# Changing a minibinder against a DUF86 domain-containing protein

The target is a DUF86 domain-containing protein from the TACK group of archaea.

Target sequence: MNRRMRYLDKLRHIDKRISNIRRWLPELGDEKTKLAIYKAFQEIVEAIFDIIAMKLVDLRIPPKDNYANLEELERRGMMEGSLLDTLREANGLRNRLVHSYNTLSDEIALKSIELLLPKLERVREVMEGWI

Starting binder sequence: NSPSSGSRWDAIDALAAEMRALMRQAPGGEITPELLERLRALAREVFAKQGMPDHLADSHLRKVVEQYRKAQQ

Co-folded model of the target and the binder:
Amino acid sequence: MNRRMRYLDKLRHIDKRISNIRRWLPELGDEKTKLAIYKAFQEIVEAIFDIIAMKLVDLRIPPKDNYANLEELERRGMMEGSLLDTLREANGLRNRLVHSYNTLSDEIALKSIELLLPKLERVREVMEGWI
Amino acid sequence: NSPSSGSRWDAIDALAAEMRALMRQAPGGEITPELLERLRALAREVFAKQGMPDHLADSHLRKVVEQYRKAQQ
Repeated sequence: MNRRMRYLDKLRHIDKRISNIRRWLPELGDEKTKLAIYKAFQEIVEAIFDIIAMKLVDLRIPPKDNYANLEELERRGMMEGSLLDTLREANGLRNRLVHSYNTLSDEIALKSIELLLPKLERVREVMEGWI
Repeated sequence: NSPSSGSRWDAIDALAAEMRALMRQAPGGEITPELLERLRALAREVFAKQGMPDHLADSHLRKVVEQYRKAQQ
């Protein structure tokens, strides 16, 4: 599978998981659905940062950690500041959701995911334009 | 050091640490209604600066207090 197809597969995966969360949030009534929402969110964020790393490699820029890669996008003017802030927030939330010592309540996490979703869809649109 | 990688979550983490410190300083280890009121106001102030509503600040406080009380057992 070539590089372009890898980009497209990740974009389709992001679309699928955004759609899943939009359907599941109103139906949330048990722990299984909650964990599915958290996993879907994790996959969206991971796919976005995978695409960013792949784009940097295509530009012959060695990728580093997620936050450092966002700083590189900022330096190059490849994404507007508000969307970069969205990705910093999303990455910070993801990191906390995967740790067993997480102090965030589900109410905070779920509300934050709900508010981030349309902004992450906007990021997805920008990245589609990189192909 | 970086001013706040993921800054909203760093502020919320720092708030939890501050609330735990205030509870540890309480005379006799008691979380009085007066102390709880002060913690609530503090949490709401920090959350408001992050653009987050009071009920989420209250949710955060409840979780921090619950975790603190369990650690005292």

Every structure and every shift in binding described here was predicted by computation, not measured.

1. The template is the best design so far, at this point the starting binder. If the binder is given H60Q/K63H, it will likely bind the target far better. Both positions are in helix 3. H60 only packs against the target's I108, whereas Q60 keeps that contact and adds side-chain hydrogen bonds to the backbone of the target's T103 and S105. H63 keeps all of K63's contacts: hydrogen bonds to the backbone of N102 and L104, and packing on T103, L104 and S105. In the binder's N-terminal loop, S5 now rests on the target's R88. The polar amide of Q60 may account for much of the gain, though the pair was tried together. Both changes enter the template.

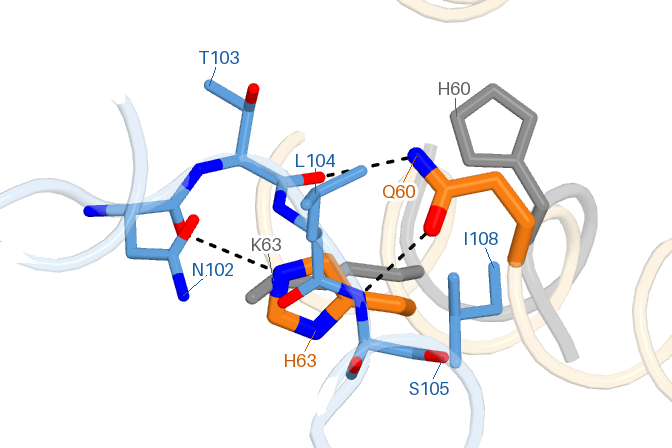
H60Q/K63H beside target residues N102, T103, L104, S105 and I108, with the old side chains gray, the new ones orange and the target blue. Dashes in these pictures mark polar contacts in a single prediction; the text follows the consensus of the predictions, so the two can differ.

2. Against the target, the L56H/Q60L variant is predicted to perform far worse than the template. Both changes lie in helix 3. L56 packs on the target's E107 and I108; H56 touches I108 and K111 instead. L60 still packs on I108 but makes neither of Q60's hydrogen bonds to the T103 and S105 backbone. A new contact between the binder's A16 and the target's T103 does not make up the difference. Leucine's side chain cannot hydrogen bond, which probably hurts here, but H56 may share the blame. The template keeps L56 and Q60.

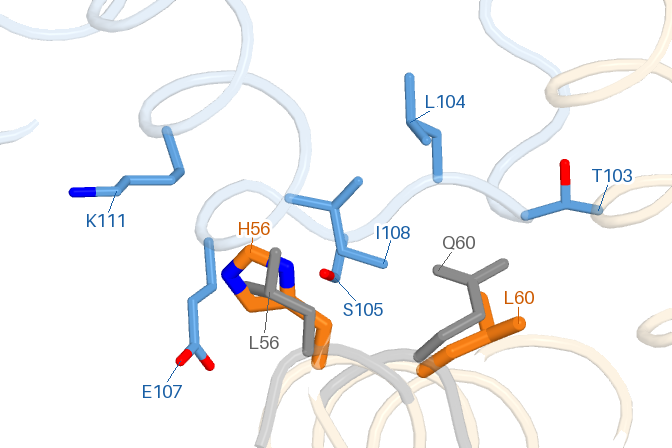
L56H/Q60L beside target residues T103, L104, S105, E107, I108 and K111.

3. For the F47P/Q67E variant, binding to the target probably deteriorates, and by a wide margin. F47, in helix 2, packs on the target's I108, and P47 makes no lasting contact. In helix 3, Q67 brushes N102 and T103, while E67 packs on N102. Elsewhere, the binder's M52 picks up I108, and S59 loses its hydrogen bond to the target's E107. These modest exchanges do not clearly explain so large a drop, and the pair leaves open which change matters more. The template stays as it was.

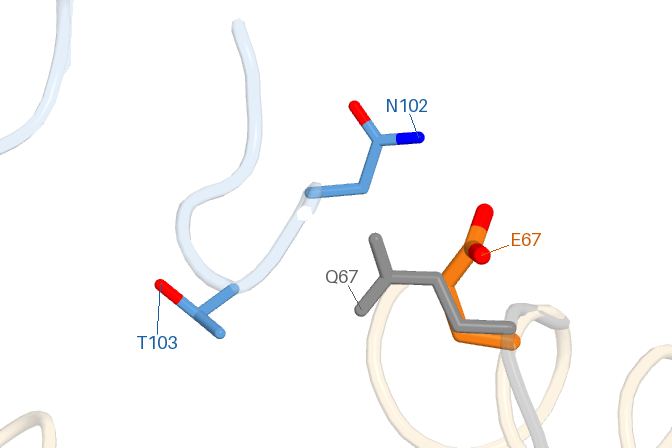
Q67E beside target residues N102 and T103.

4. The affinity conferred by Q60D/R62Y is predicted to trail that of the template by a large margin. In helix 3 of the template, Q60 hydrogen bonds to the backbone of the target's T103 and S105 and packs on I108, while R62 lies at the edge of E107. The modelled complex is too uncertain to say what D60 or Y62 touches. Aspartate is shorter than glutamine and carries a negative charge, so it may be a poor stand-in for Q60. The effect of Y62 cannot be separated from it. Neither change is kept.

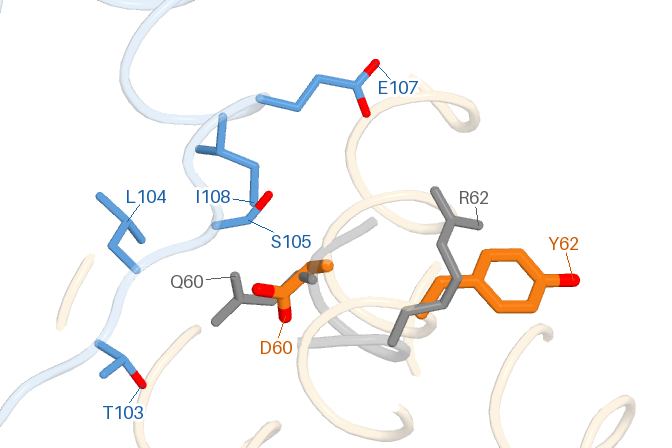
Q60D/R62Y beside target residues T103, L104, S105, E107 and I108.

5. If the binder is given S59E/H63E, it will likely bind the target far worse. Both residues belong to helix 3. S59 hydrogen bonds to the target's S105 and E107 and packs on E107; H63 hydrogen bonds to the backbone of N102 and L104 and packs on T103, L104 and S105. With the acids in place, the prediction settles on no dependable arrangement, so their contacts are unknown. A negative charge at position 59 would sit close to the target's own acidic E107, and repulsion there is a plausible cause. The template retains S59 and H63.

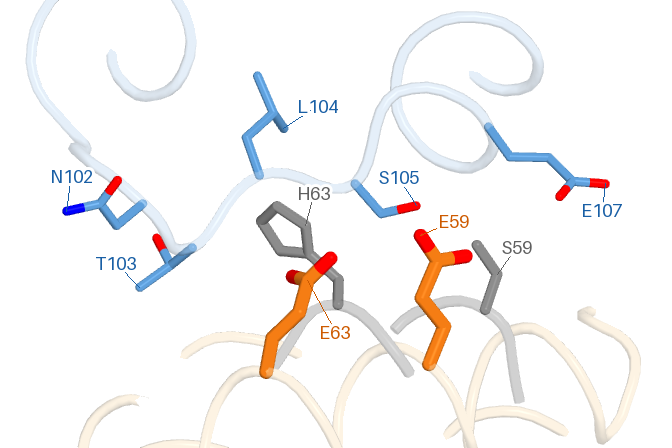
S59E/H63E beside target residues N102, T103, L104, S105 and E107.

6. Against the target, the L56V/R62P variant is predicted to perform far worse than the template. L56 packs its hydrophobic side chain on the target's E107 and I108, and R62, also in helix 3, just reaches E107. No trustworthy placement emerges for V56 or P62. Valine is hydrophobic too, but smaller, so it may fill the space beside I108 less well. P62 removes a positive charge near E107, and the pair does not show which loss counts for more. Both changes are dropped.

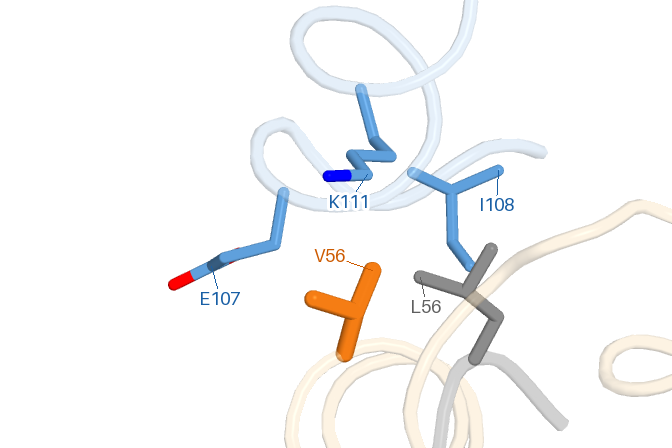
L56V beside target residues E107, I108 and K111.

7. For the A41R/H55N variant, binding to the target probably persists, about as strong as before. A41, in helix 2, makes no lasting contact with the target, and neither does R41. H55, in helix 3, grazes the target's E107, a touch that N55 gives up. With so little interface at either position, a near-neutral result is unsurprising. The template is unchanged and keeps A41 and H55.

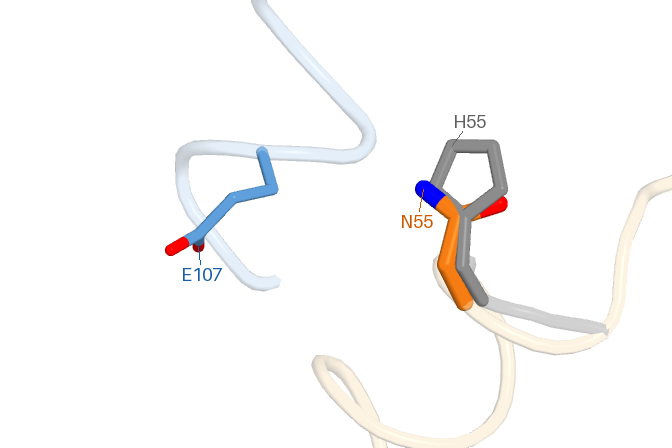
H55N beside target residue E107.

8. The affinity conferred by H55K/Q60L is predicted to trail that of the template by a large margin. H55 has only a marginal contact with the target's E107, while Q60 hydrogen bonds to the backbone of T103 and S105 and packs on I108. The new pose cannot be relied on, so the contacts of K55 and L60 stay unknown. L60 again lacks the polar group that Q60 offers this stretch of backbone, a likely contributor. K55 cannot be ruled out as another. Neither change is carried forward.

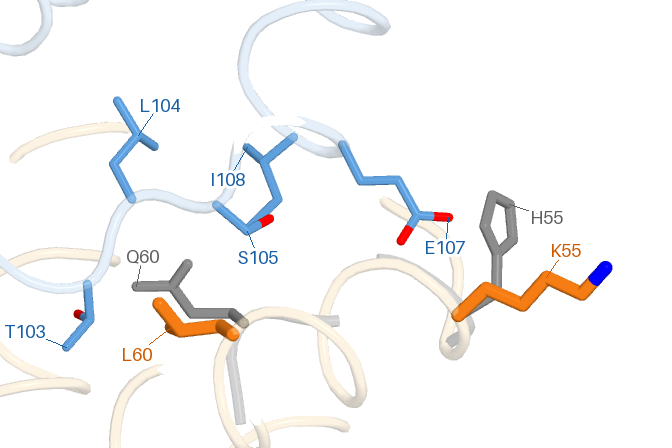
H55K/Q60L beside target residues T103, L104, S105, E107 and I108.

9. If the binder is given R8Y/L56M, it will likely bind the target far worse. In helix 1, R8 forms a salt bridge with the target's E89; Y8 replaces it with a hydrogen bond and packing on the same residue. In helix 3, M56 packs on I108 and K111, where L56 packs on E107 and I108. The binder's H55 also gains a hydrogen bond to E107. Losing the positive charge opposite E89 may be costly, but the change at 56 was made alongside it. The template keeps R8 and L56.

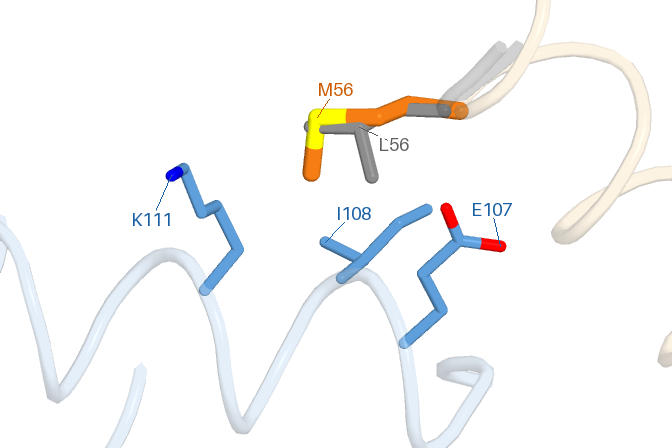
L56M beside target residues E107, I108 and K111.

10. Against the target, the L56K/Q60E variant is predicted to perform far worse than the template. L56 packs on the target's E107 and I108, and Q60 joins hydrogen bonds to the T103 and S105 backbone with packing on I108. Both are in helix 3, and neither replacement can be placed with confidence. The pair puts a charge at two positions that touch the hydrophobic I108, which may suit them badly. How the loss divides between them is unknown. Both changes are set aside.

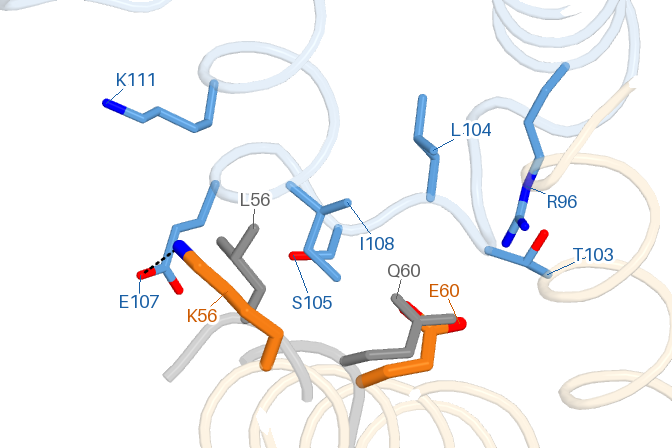
L56K/Q60E beside target residues R96, T103, L104, S105, E107, I108 and K111.

11. For the D10E/S59T variant, binding to the target probably deteriorates, again by a wide margin. D10, in helix 1, forms a salt bridge with the target's R96. S59, in helix 3, hydrogen bonds to S105 and E107 and packs on E107. E10 keeps the negative charge and T59 keeps the hydroxyl, but each is larger than the residue it replaces. Extra size at one or both places may be the trouble, although the uncertain pose shows no contacts to confirm it. The template stays put.

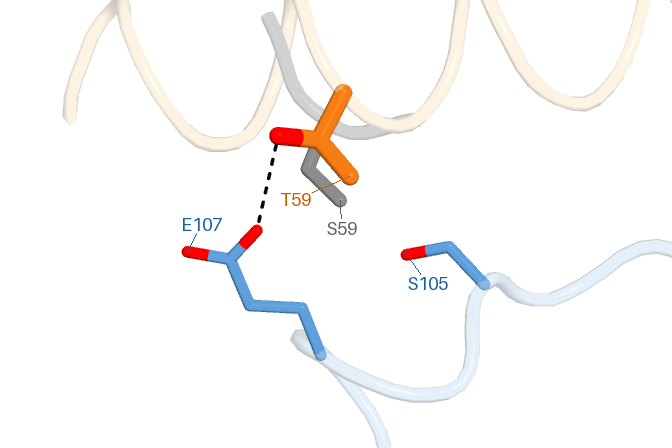
S59T beside target residues S105 and E107.

12. The affinity conferred by S5G/F47L is predicted to exceed that of the template. S5, in the N-terminal loop, packs on the target's R88; G5 merely skims Y67 and R88. In helix 2, F47 packs on I108, while L47 hardly meets it. Other binder residues gain: M52 packs on I108, R62 forms a salt bridge with E107, and Q67 hydrogen bonds to Y101. These new contacts may outweigh the ones given up, but the pair does not show which change brings them about. Both G5 and L47 join the template.

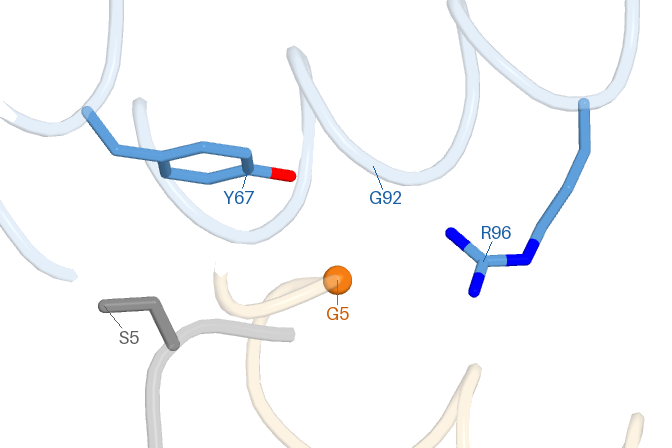
S5G near target residues Y67, G92 and R96, with the old binder laid onto the new pose.

13. If the binder is given L56K/S59G, it will likely bind the target far worse. In the current template, L56 packs on the target's E107, I108 and K111, while S59 hydrogen bonds to S105 and packs on E107. The model finds no reliable position for K56 or G59. Glycine has no side chain with which to replace serine's hydrogen bond, and K56 brings a positive charge near the target's K111. Either could contribute. L56 and S59 remain.

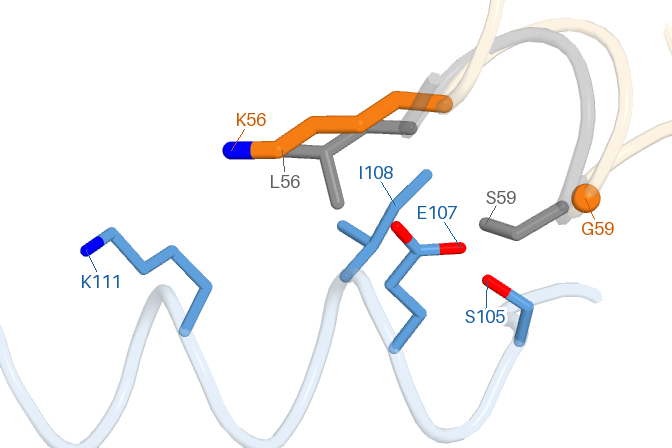
L56K/S59G beside target residues S105, E107, I108 and K111.

14. Against the target, the G6S/Q60I variant is predicted to perform far worse than the template. S6, in the N-terminal loop, packs on the target's E89, where G6 only skirts Y67 and R88. I60 still packs on I108 but loses Q60's hydrogen bonds to the T103 and S105 backbone. R8 now packs on E89, and M52 and P53 pack on K111, yet I12 leaves L104 and Q67 leaves Y101. A purely hydrophobic side chain at 60 probably leaves the nearby backbone unsatisfied, though G6S is not cleared. The template is unaltered.

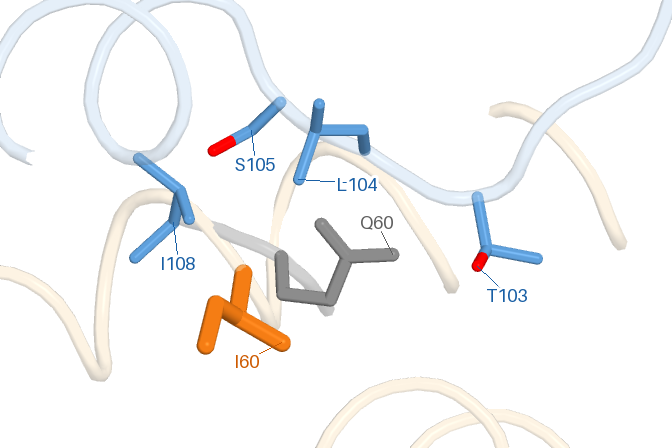
Q60I beside target residues T103, L104, S105 and I108.

15. For the G6E/Y68H variant, binding to the target probably persists, much as it was. G6 has a faint contact with the target's Y67 and R88, and E6 has no lasting one. Y68, in helix 3, is away from the target, as is H68. The binder's W9 loses its packing on I108, with no marked effect on the prediction. Both changed positions seem to lie outside the working interface. The template keeps G6 and Y68.

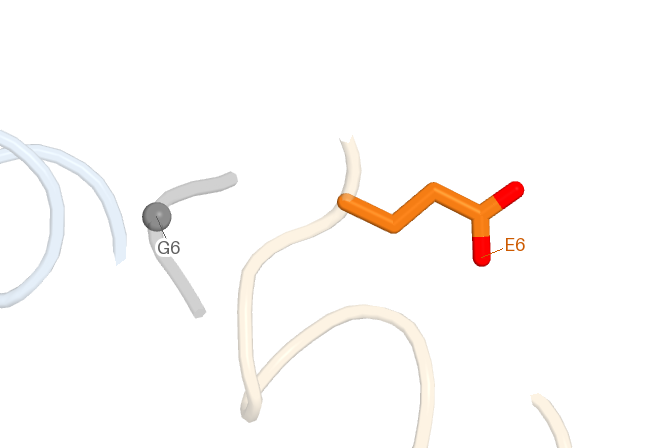
G6E, with the old binder laid onto the new pose and no target residue close enough to be drawn.

16. The affinity conferred by S7N/L56Y is predicted to trail that of the template. S7, in the N-terminal loop, has no lasting contact with the target, nor does N7. In helix 3, Y56 packs on the same three target residues as L56: E107, I108 and K111. The contacts therefore do not explain the loss. Tyrosine's greater size and its polar hydroxyl may suit this spot less well than leucine. Neither change is adopted.

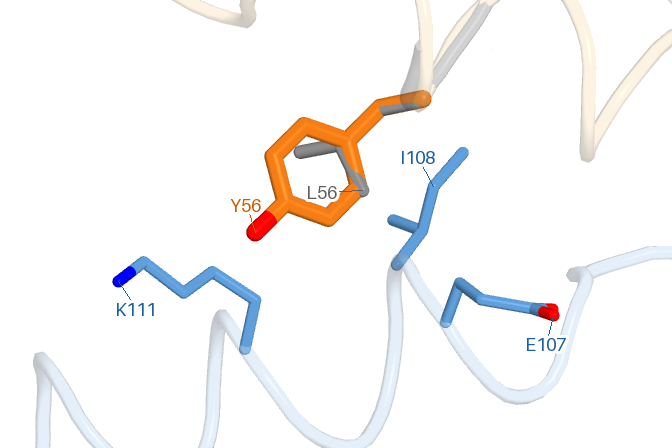
L56Y beside target residues E107, I108 and K111.

17. If the binder is given R62A/V64D, it will likely bind the target far worse. R62, in helix 3, forms a salt bridge with the target's E107, and the small, uncharged A62 reaches nothing. V64 and D64 both just touch T103. I12 gains packing on I108, but Q67 loses its contacts with Y101 and its hydrogen bond to the N102 backbone. The missing positive charge opposite E107 is a likely cause, with D64 a possible partner in it. The template keeps R62 and V64.

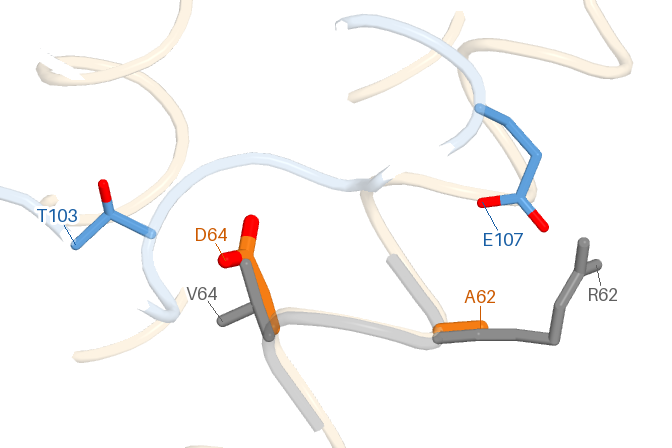
R62A/V64D beside target residues T103 and E107.

The overall best is the template from candidate 12, which carries S5G, F47L, H60Q and K63H. It is predicted to bind far better than the starting binder.

Final binder sequence: NSPSGGSRWDAIDALAAEMRALMRQAPGGEITPELLERLRALAREVLAKQGMPDHLADSQLRHVVEQYRKAQQ

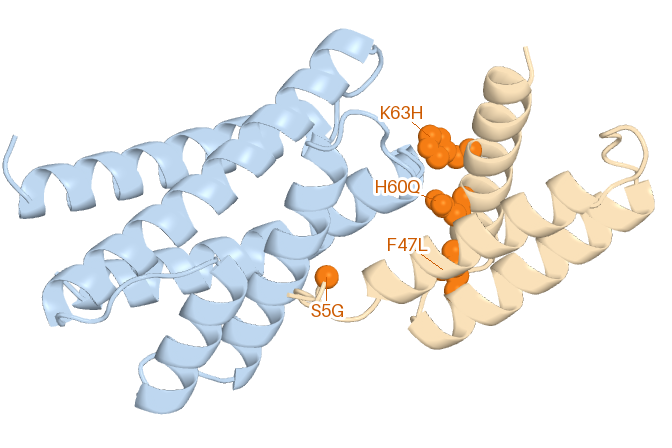
The whole final complex, with the target pale blue, the binder pale orange and the side chains that differ from the start shown as orange spheres.

What the predictions favor for this target is a hydrophobic core ringed by matched charges and hydrogen bonds. In helix 1, W9 packs across the target's G92, L93, L104 and I108, while R8 pairs with E89, and D10 and D13 pair with R96. W9 and D13 were never changed, so their importance is inferred from contacts alone. R8Y and D10E both appeared in losing pairs, which makes keeping R8 and D10 the cautious choice.

In helix 3, position 56 favors leucine: histidine, valine, methionine, lysine and tyrosine all came in losing pairs, with tyrosine's the mildest loss. Position 60 favors glutamine, which can both pack on I108 and hydrogen bond to the T103 and S105 backbone; leucine, isoleucine, aspartate and glutamate all accompanied large losses. Position 59 favors a small hydroxyl side chain, serine rather than threonine, glycine or glutamate. Position 62 favors arginine, facing E107. At 63, lysine and histidine make the same contacts, and glutamate is best avoided.

Some places are more forgiving. Leucine is acceptable at 47, and the changes tried together at 41 and 55, and at 6 and 68, made little difference. The main things to avoid are acids near E107, loss of the charges facing E89 and E107, and side chains at 60 that cannot hydrogen bond. Because the changes came in pairs, each of these remains a likely rule, not a proven one.